# Tuning a nanobody against a bacterial DUF2283 domain

The target, a bacterial DUF2283 domain-containing protein: MKVQYNREDDVLLVHLSDDIIDYAQDTEGMIVHFSPDDRPVLMEILDASDFLSRLTKITDTAQTGDLVII

The starting binder, a 119-residue nanobody: QVQLQESGGGLVQAGGSLRLSCAASGTIDSNDYTGWYRQAPGKQREWVAGIEDGGHPSYADFVKGRFTISRDNAKNTVFLQMNSLKPEDTAVYYCNRIDLSEGSFIGPWGKGTQVTVSS

Co-folded model of the target and the binder:
Amino acid sequence: MKVQYNREDDVLLVHLSDDIIDYAQDTEGMIVHFSPDDRPVLMEILDASDFLSRLTKITDTAQTGDLVII
Amino acid sequence: QVQLQESGGGLVQAGGSLRLSCAASGTIDSNDYTGWYRQAPGKQREWVAGIEDGGHPSYADFVKGRFTISRDNAKNTVFLQMNSLKPEDTAVYYCNRIDLSEGSFIGPWGKGTQVTVSS
């Protein structure tokens, strides 16, 4: 797994496998690229500092069984 | 070092068409992925469409059926054909490319190309 952060554009890139990318799906700025076998290959997280800040807050404050919508 | 330049933006009336180009300078010696993104004033940047070398094009739900992404034979240029344009498509459009062997962006994001759709 390789991770690259671009500070100027605030994008986090997570490379998960070496498979060929066939298609992508976007959920509110998290783009996941999939192989023909529907396996995740590459993930782009736009506005990554804001995304990670929200996740960090969840792990700092959430109680067991809480559901948090991001 | 690879550099990207977006072009093809402009002012168009609703229902019109524009064709954007993402030209790469320099040598790309691996498979790459090209994505188109857009950012309207006061909004976060959002993914529009993408295509990889040898793969299928993918589209965000809000542009399906209206936009077509394509790659030329030399893979130095990726196009975004935008049809049936709406005022809500008004934004600065950016392309970027990812080196799939490294899992990293090939270069910095460009300045983008302005698309303005008037009603």
């Amino acid at each position: 797994m390789k991770v690259q952060y671009n500070r100027e554009d605030d994008v986090l890139l997570v490379h998960l496998s070496d498979d060929i990318i066939d298609y992508a799906q976007d959920t509110e700025g998290m783009i996941v690229h999939f192989s023909p076998d529907d396996r995740p290959v590459l993930m782009e997280i736009l506005d990554a500092s804001d995304f990670l800040s929200r996740l960090t807050k969840i792990t700092d404050t959430a109680q067991t069984g809480d559901l948090v919508i991001i | 070092q690879v550099q990207l330049q977006e072009s093809g933006g402009g002012l168009v009336q609703a229902g019109g068409s524009l064709r954007l180009s993402c030209a790469a300078s320099g040598t790309i010696d691996s498979n790459d992925y090209t994505g188109w993104y857009r950012q309207a004033p006061g909004k976060q940047r959002e993914w529009v469409a993408g295509i990889e070398d040898g793969g299928h094009p993918s589209y965000a739900d809000f542009v399906k059926g209206r936009f077509t992404i394509s790659r030329d034979n030399a893979k130095n240029t990726v196009f975004l054909q935008m049809n049936s344009l709406k005022p809500e498509d008004t934004a600065v459009y950016y392309c970027n490319r990812i080196d799939l062997s490294e899992g990293s962006f090939i270069g910095p994001w460009g300045k983008g190309t302005q698309v303005t759709v008037s009603s």

The site lies mainly on the target's β-strands, where hydrophobic Val11, Leu13, Ile31 and Leu42 mix with acidic Asp9, Asp22, Asp26 and Glu44. The nanobody meets it with all three CDRs and several framework residues. Numbering is sequential along each chain, with no antibody scheme applied.

Every structure and binding effect here is computed, not measured. Each design changes the binder and is compared with the reference, the best design so far.

## 1. Gly55Thr + Ser104Thr

Gly55 in CDR2 grazes target Ile21, and Ser104 in CDR3 brushes target Gln4 and Leu13. Once both changes are made, the predicted interaction is about as strong as before. Thr104 rests on target Gln4 and Thr55 finds no steady partner, so these peripheral spots seem to tolerate a small branched residue. The start remains the reference.

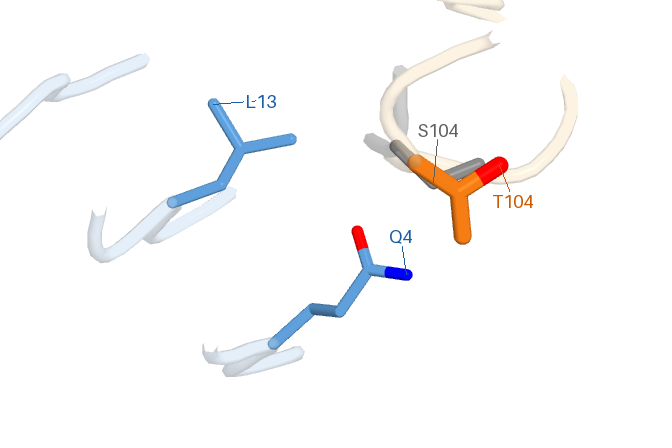
Ser104Thr near target Gln4 and Leu13, with the old side chain gray, the new one orange and the target blue. Each close-up shows one of several predicted models, with close polar atoms joined by dashes; the text counts only contacts that most of the models share.

## 2. Tyr33Gly

Tyr33 in CDR1 lies against target His33. Tyr33Gly is predicted to impair binding and is dropped. The complex has no reliable pose, perhaps because glycine removes the ring contact and loosens the backbone.

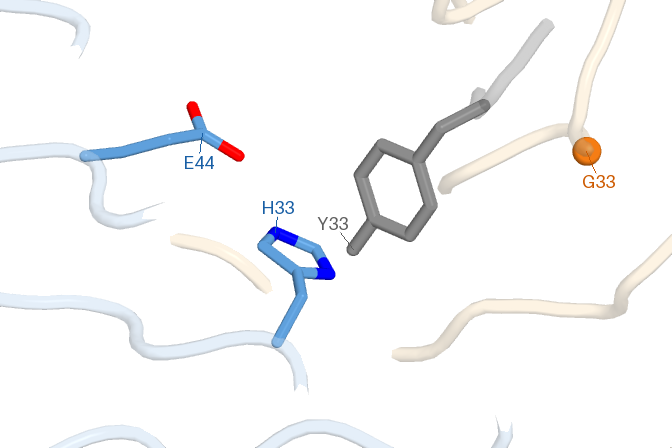
Tyr33Gly with target His33 and Glu44.

## 3. Ile98Arg

Ile98 in CDR3 sits on target Leu13, Leu42 and Glu44. Predicted affinity shows no real departure from the reference, so isoleucine stays. Arg98 keeps the contact with target Leu13 and forms a salt bridge to Glu44, which plausibly offsets the lost packing on Leu42.

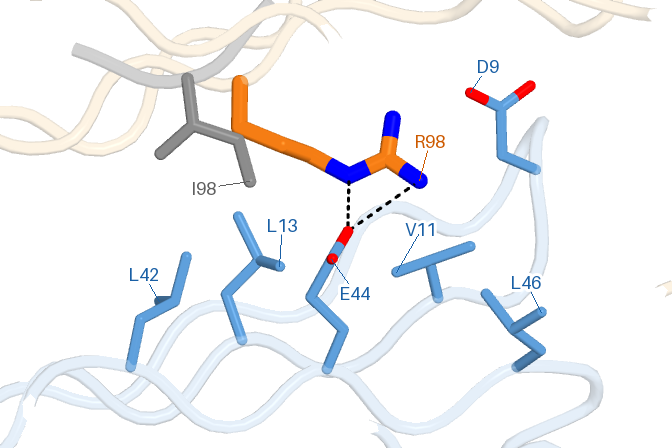
Ile98Arg among target Leu13, Leu42 and Glu44.

## 4. Ile98Ser

Serine now replaces the same isoleucine over target Leu13, Leu42 and Glu44. With this change the modelled interaction is undermined, and Ile98 is retained. No dependable pose emerges. Serine presumably offers neither isoleucine's greasy bulk nor arginine's reach and charge.

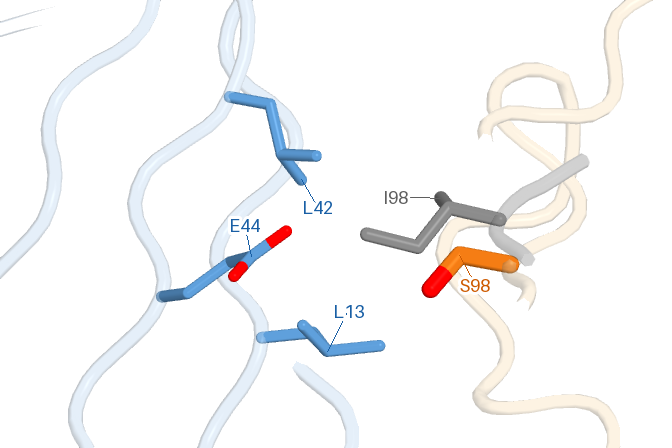
Ile98Ser beside target Leu13, Leu42 and Glu44.

## 5. Gly103Phe + Phe105Leu

In CDR3, Gly103 only skims target Gln4, Leu13 and His15, while Phe105 covers target Val11 and Leu13 and makes a backbone hydrogen bond to Gln4. The pair is expected to improve binding and becomes the reference.

Phe103 spreads across target Lys2, Val3, Leu13, Val14, His15 and Leu42. Leu105 holds target Val11 and Leu13 and adds Asn6 and Asp9, while binder Asn96 gains a hydrogen bond to that aspartate. The loop likely covers more of the sheet, though neither change can be credited separately.

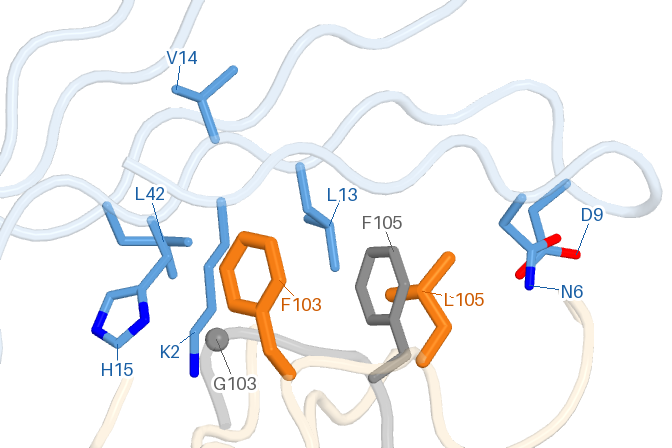
Gly103Phe + Phe105Leu with target Lys2, Asn6, Asp9, Leu13, His15 and Leu42.

## 6. Glu52Asp + Gly107Leu

Glu52 in CDR2 hydrogen-bonds to the backbone of target Ile21, and Gly107 in CDR3 has slight contact with target Asp9. Predicted affinity declines, and the pair is set aside. The binder's placement becomes uncertain: aspartate may fall short of its partner, or leucine may crowd the loop.

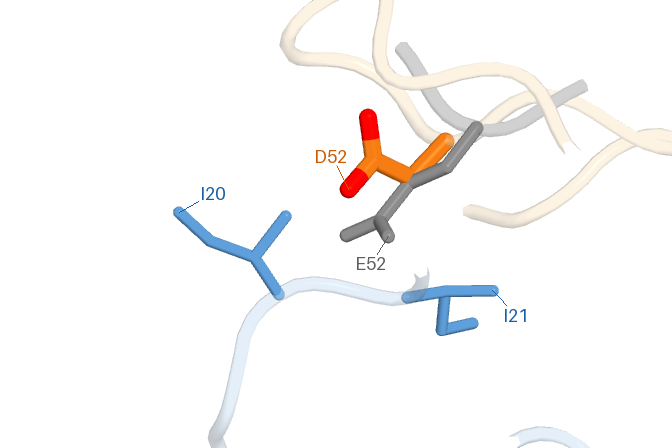
Glu52Asp near target Ile20 and Ile21.

## 7. Ile98Gln + Phe103Arg

Ile98 now touches target Leu13 and Glu44, and Phe103 covers the patch around target Leu13, His15 and Leu42. Once both are replaced, the predicted interaction is severely weakened, so neither change is kept. There is no trustworthy pose, but stripping two hydrophobic groups from this leucine-bearing surface is a likely cause.

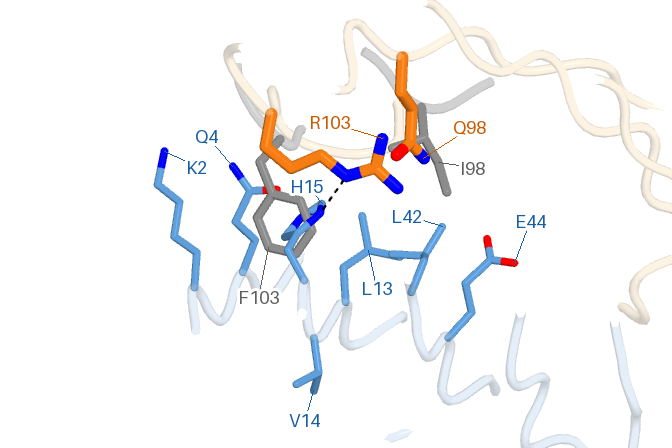
Ile98Gln + Phe103Arg over target Leu13, His15, Leu42 and Glu44.

## 8. Asn96Gln + Ser104Phe

Asn96 in CDR3 hydrogen-bonds to target Asp9, and Ser104 lightly contacts target Gln4 and Leu13. The pair probably makes no difference to computed binding, and the reference stands. Gln96 preserves the amide's bond, while Phe104 bonds to target Gln4 through its backbone, suggesting that the ring adds little.

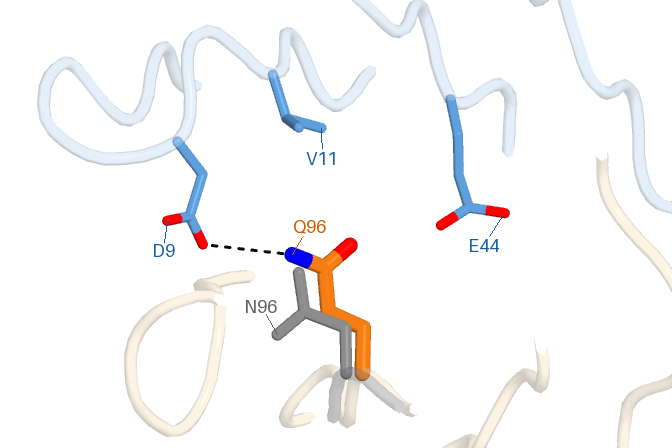
Asn96Gln near target Asp9, Val11 and Glu44.

## 9. His56Asn

His56 in CDR2 hydrogen-bonds to target Asp22. Predicted affinity is level with the reference, so histidine stays. Asn56 makes the same bond, and a donor that reaches the carboxylate may be enough here.

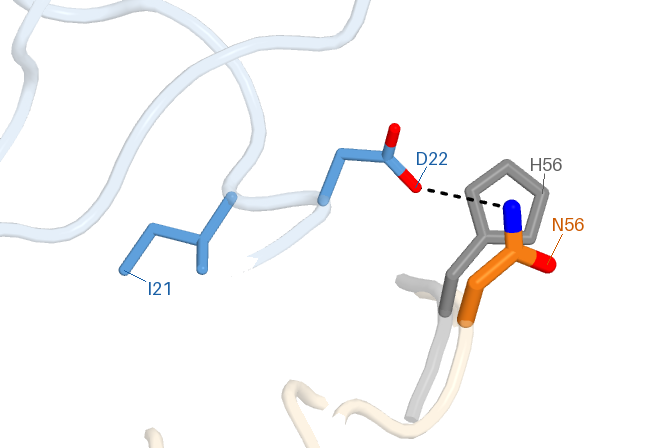
His56Asn beside target Ile21 and Asp22.

## 10. Glu52Asp + Asn96Tyr

Glu52 bonds to the backbone of target Ile21, and Asn96 to target Asp9. With both changes made, the modelled interaction weakens, and they are discarded. Asp52 now hardly reaches target Ile21, while Tyr96 trades Asp9 for packing and a hydrogen bond at target Glu44. Glu52Asp also features in design 6, which casts suspicion on the shorter acid without isolating it.

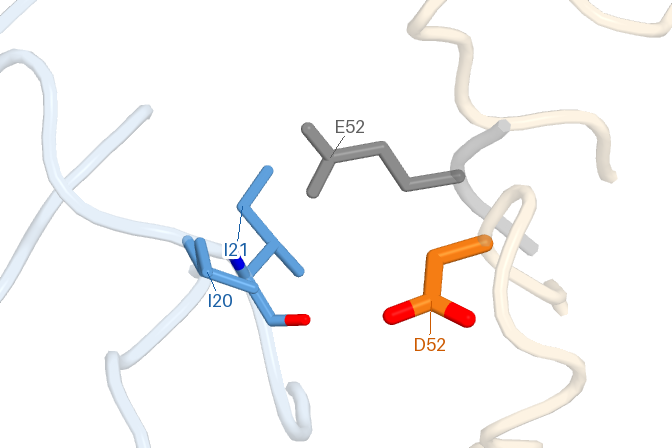
Glu52Asp alongside target Ile20 and Ile21.

## 11. Ile98Thr + Leu105Met

Ile98 contacts target Leu13 and Glu44, and Leu105 contacts target Asn6, Asp9, Val11 and Leu13. The pair is predicted to impair binding and is not adopted. No pose is convincing. A small polar residue at 98 would echo the serine result, although the flexible methionine may contribute.

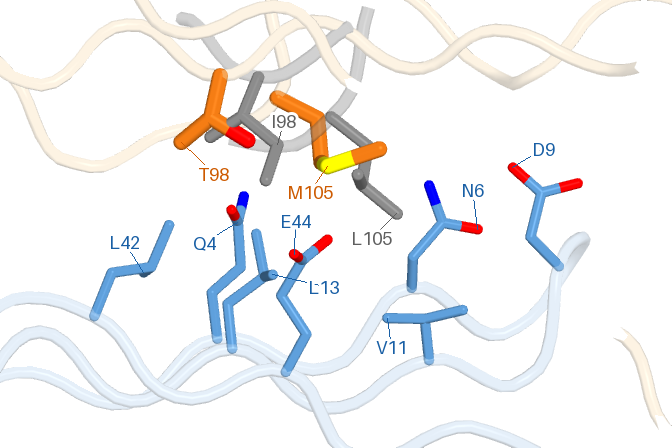
Ile98Thr + Leu105Met with target Asn6, Asp9, Val11, Leu13 and Glu44.

## 12. Ser58Met

Ser58 in CDR2 rests against target Tyr23. Predicted affinity improves over the reference, and Ser58Met is carried forward. Methionine lies along target Ile21, Asp22 and Tyr23, and binder His56 gains a bond to the Asp22 backbone. The long nonpolar chain apparently covers surface that serine cannot reach.

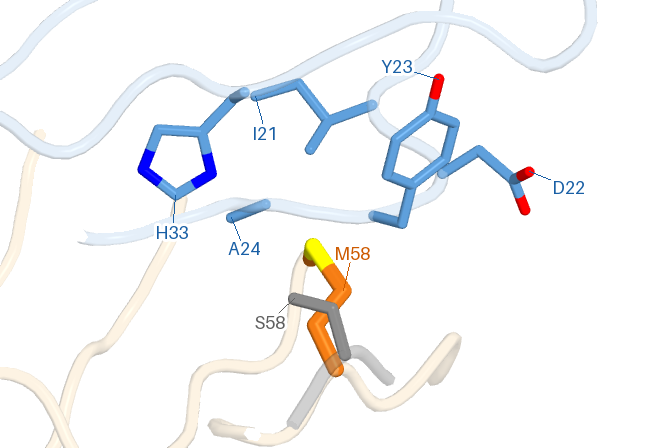
Ser58Met along target Ile21, Asp22, Tyr23 and Ala24.

## 13. Ile106Ser + Pro108Arg

In CDR3, Ile106 has no consistent target contact, and Pro108 grazes target Glu8 and Asp9. Once both changes are made, the predicted interaction is strengthened, giving a new reference. Arg108 leans on target Asp9, while Ser106 stays clear of the target. Positive charge should suit this acidic loop, but no salt bridge appears, and either change could help by altering the shape of CDR3.

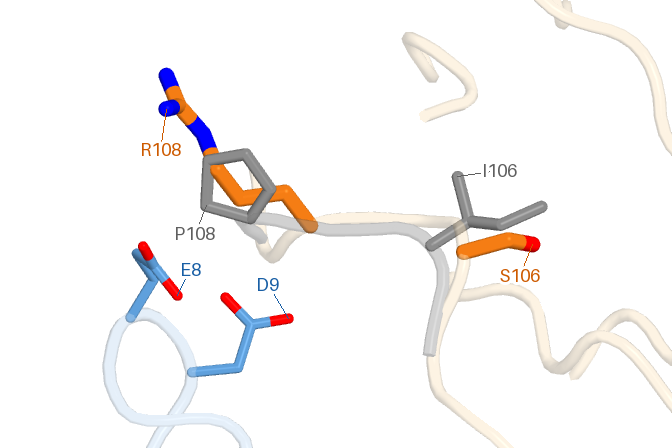
Ile106Ser + Pro108Arg near target Glu8 and Asp9.

## 14. His56Thr + Met58Val

His56 bonds to both the side chain and backbone of target Asp22, and Met58 spans target Ile21 to Tyr23. The pair is expected to impair binding greatly and is rejected. Thr56 loses both bonds, and Val58 shifts to target Tyr23 and Ala24. These short, branched residues seem unable to hold target Ile21 and Asp22.

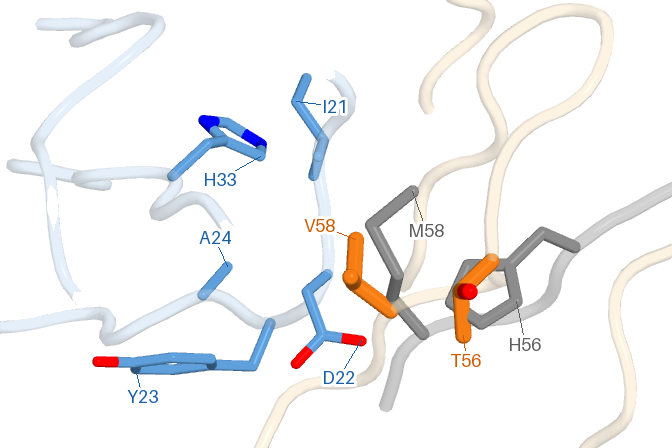
His56Thr + Met58Val with target Ile21, Asp22, Tyr23 and Ala24.

## 15. Leu100Phe

Leu100 in CDR3 packs against target Ile21. Predicted affinity falls far below the reference, so leucine stays. Phe100 keeps target Ile21 and adds Leu42, but binder Tyr33 loses its own contact with Ile21. The ring may crowd its neighbour, though that hardly explains so large a drop.

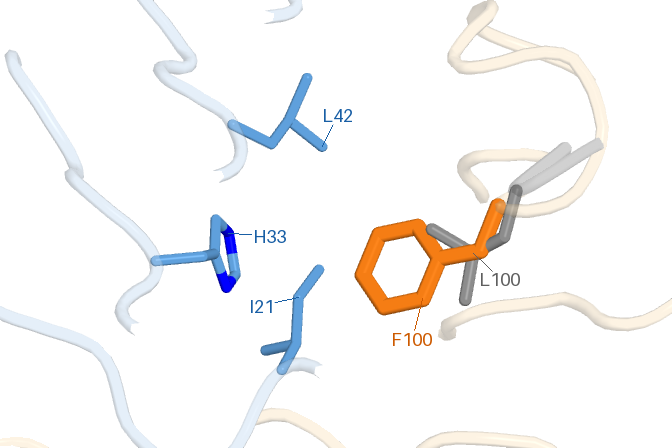
Leu100Phe among target Ile21, His33 and Leu42.

## 16. Ser104Asp

Ser104 now rests on target Gln4. With aspartate there, the modelled interaction is much weaker, and serine is kept. Asp104 hydrogen-bonds to target Gln4 and binder Phe103 gains contacts, so the contacts do not account for the loss. Since neutral threonine and phenylalanine are tolerated in earlier pairs, negative charge against an acidic target is the likely problem.

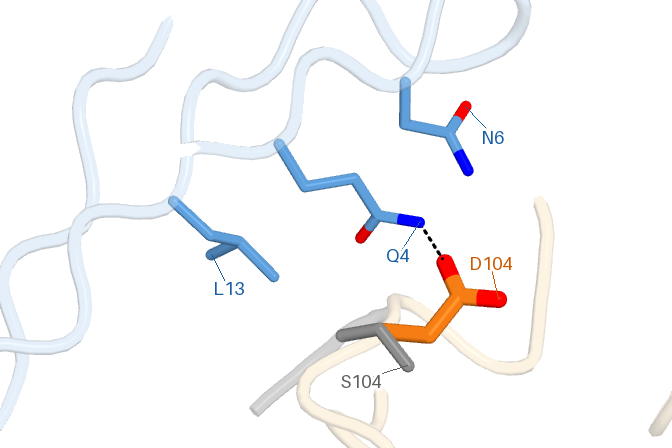
Ser104Asp near target Gln4, Asn6 and Leu13.

## 17. Tyr33Phe + Gly107Phe

Tyr33 contacts target Ile21 and His33, and Gly107 just brushes target Asp9. The pair is predicted to damage binding badly and is dropped. No reliable pose remains. As in design 6, bulk at 107 may obstruct the loop, but the missing tyrosine hydroxyl could also matter.

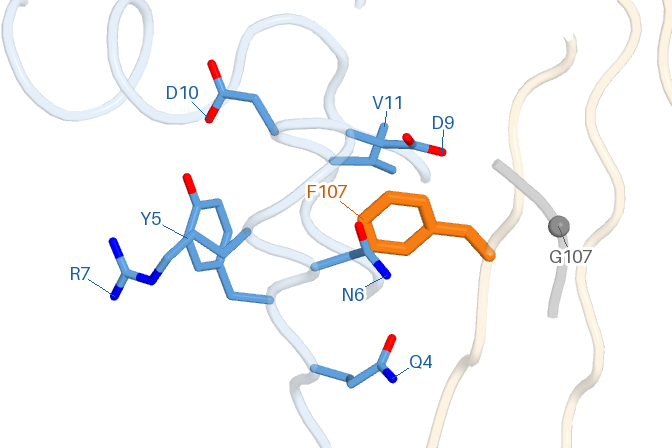
Gly107Phe, laid onto the reference pose, near target Asn6, Arg7, Asp9 and Asp10.

## What the predictions favor

The best binder is design 13, carrying Ser58Met + Gly103Phe + Phe105Leu + Ile106Ser + Pro108Arg. It has a confidently modelled interface and is predicted to bind far better than the start.

Its sequence: QVQLQESGGGLVQAGGSLRLSCAASGTIDSNDYTGWYRQAPGKQREWVAGIEDGGHPMYADFVKGRFTISRDNAKNTVFLQMNSLKPEDTAVYYCNRIDLSEFSLSGRWGKGTQVTVSS

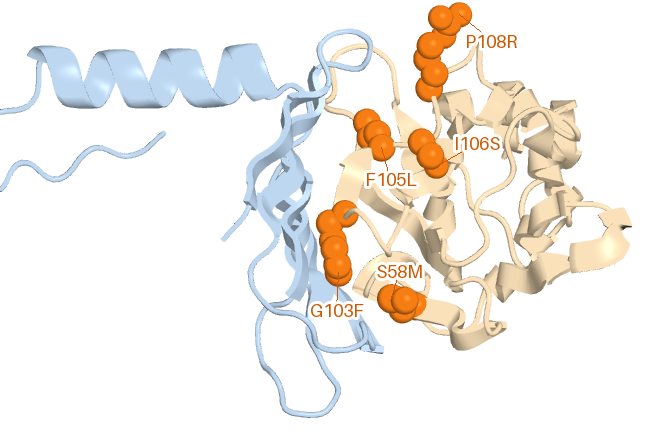
The final complex, target pale blue and binder pale orange, with side chains that differ from the start as orange spheres.

The predictions favor hydrophobic cover over target Leu13, His15 and Leu42, supplied by binder Ile98 and Phe103, with Leu105 nearby. Arginine is a comparable alternative at 98, where it pairs with target Glu44. Along target Ile21 to Tyr23, they favor methionine at binder position 58, a histidine or asparagine donor at 56, and Tyr33 and Leu100 against Ile21. Target Asp9 is met by a binder amide at 96, Arg108 and framework Trp109. Framework Tyr37, Arg45 and Trp47 complete the interface but are never varied.

On the binder, the predictions argue against glycine at 33, serine at 98, phenylalanine at 100 and aspartate at 104. Less certainly, because these changes come only in pairs, they discourage shortening Glu52, placing short branched residues at 56 and 58, and adding bulk at Gly107.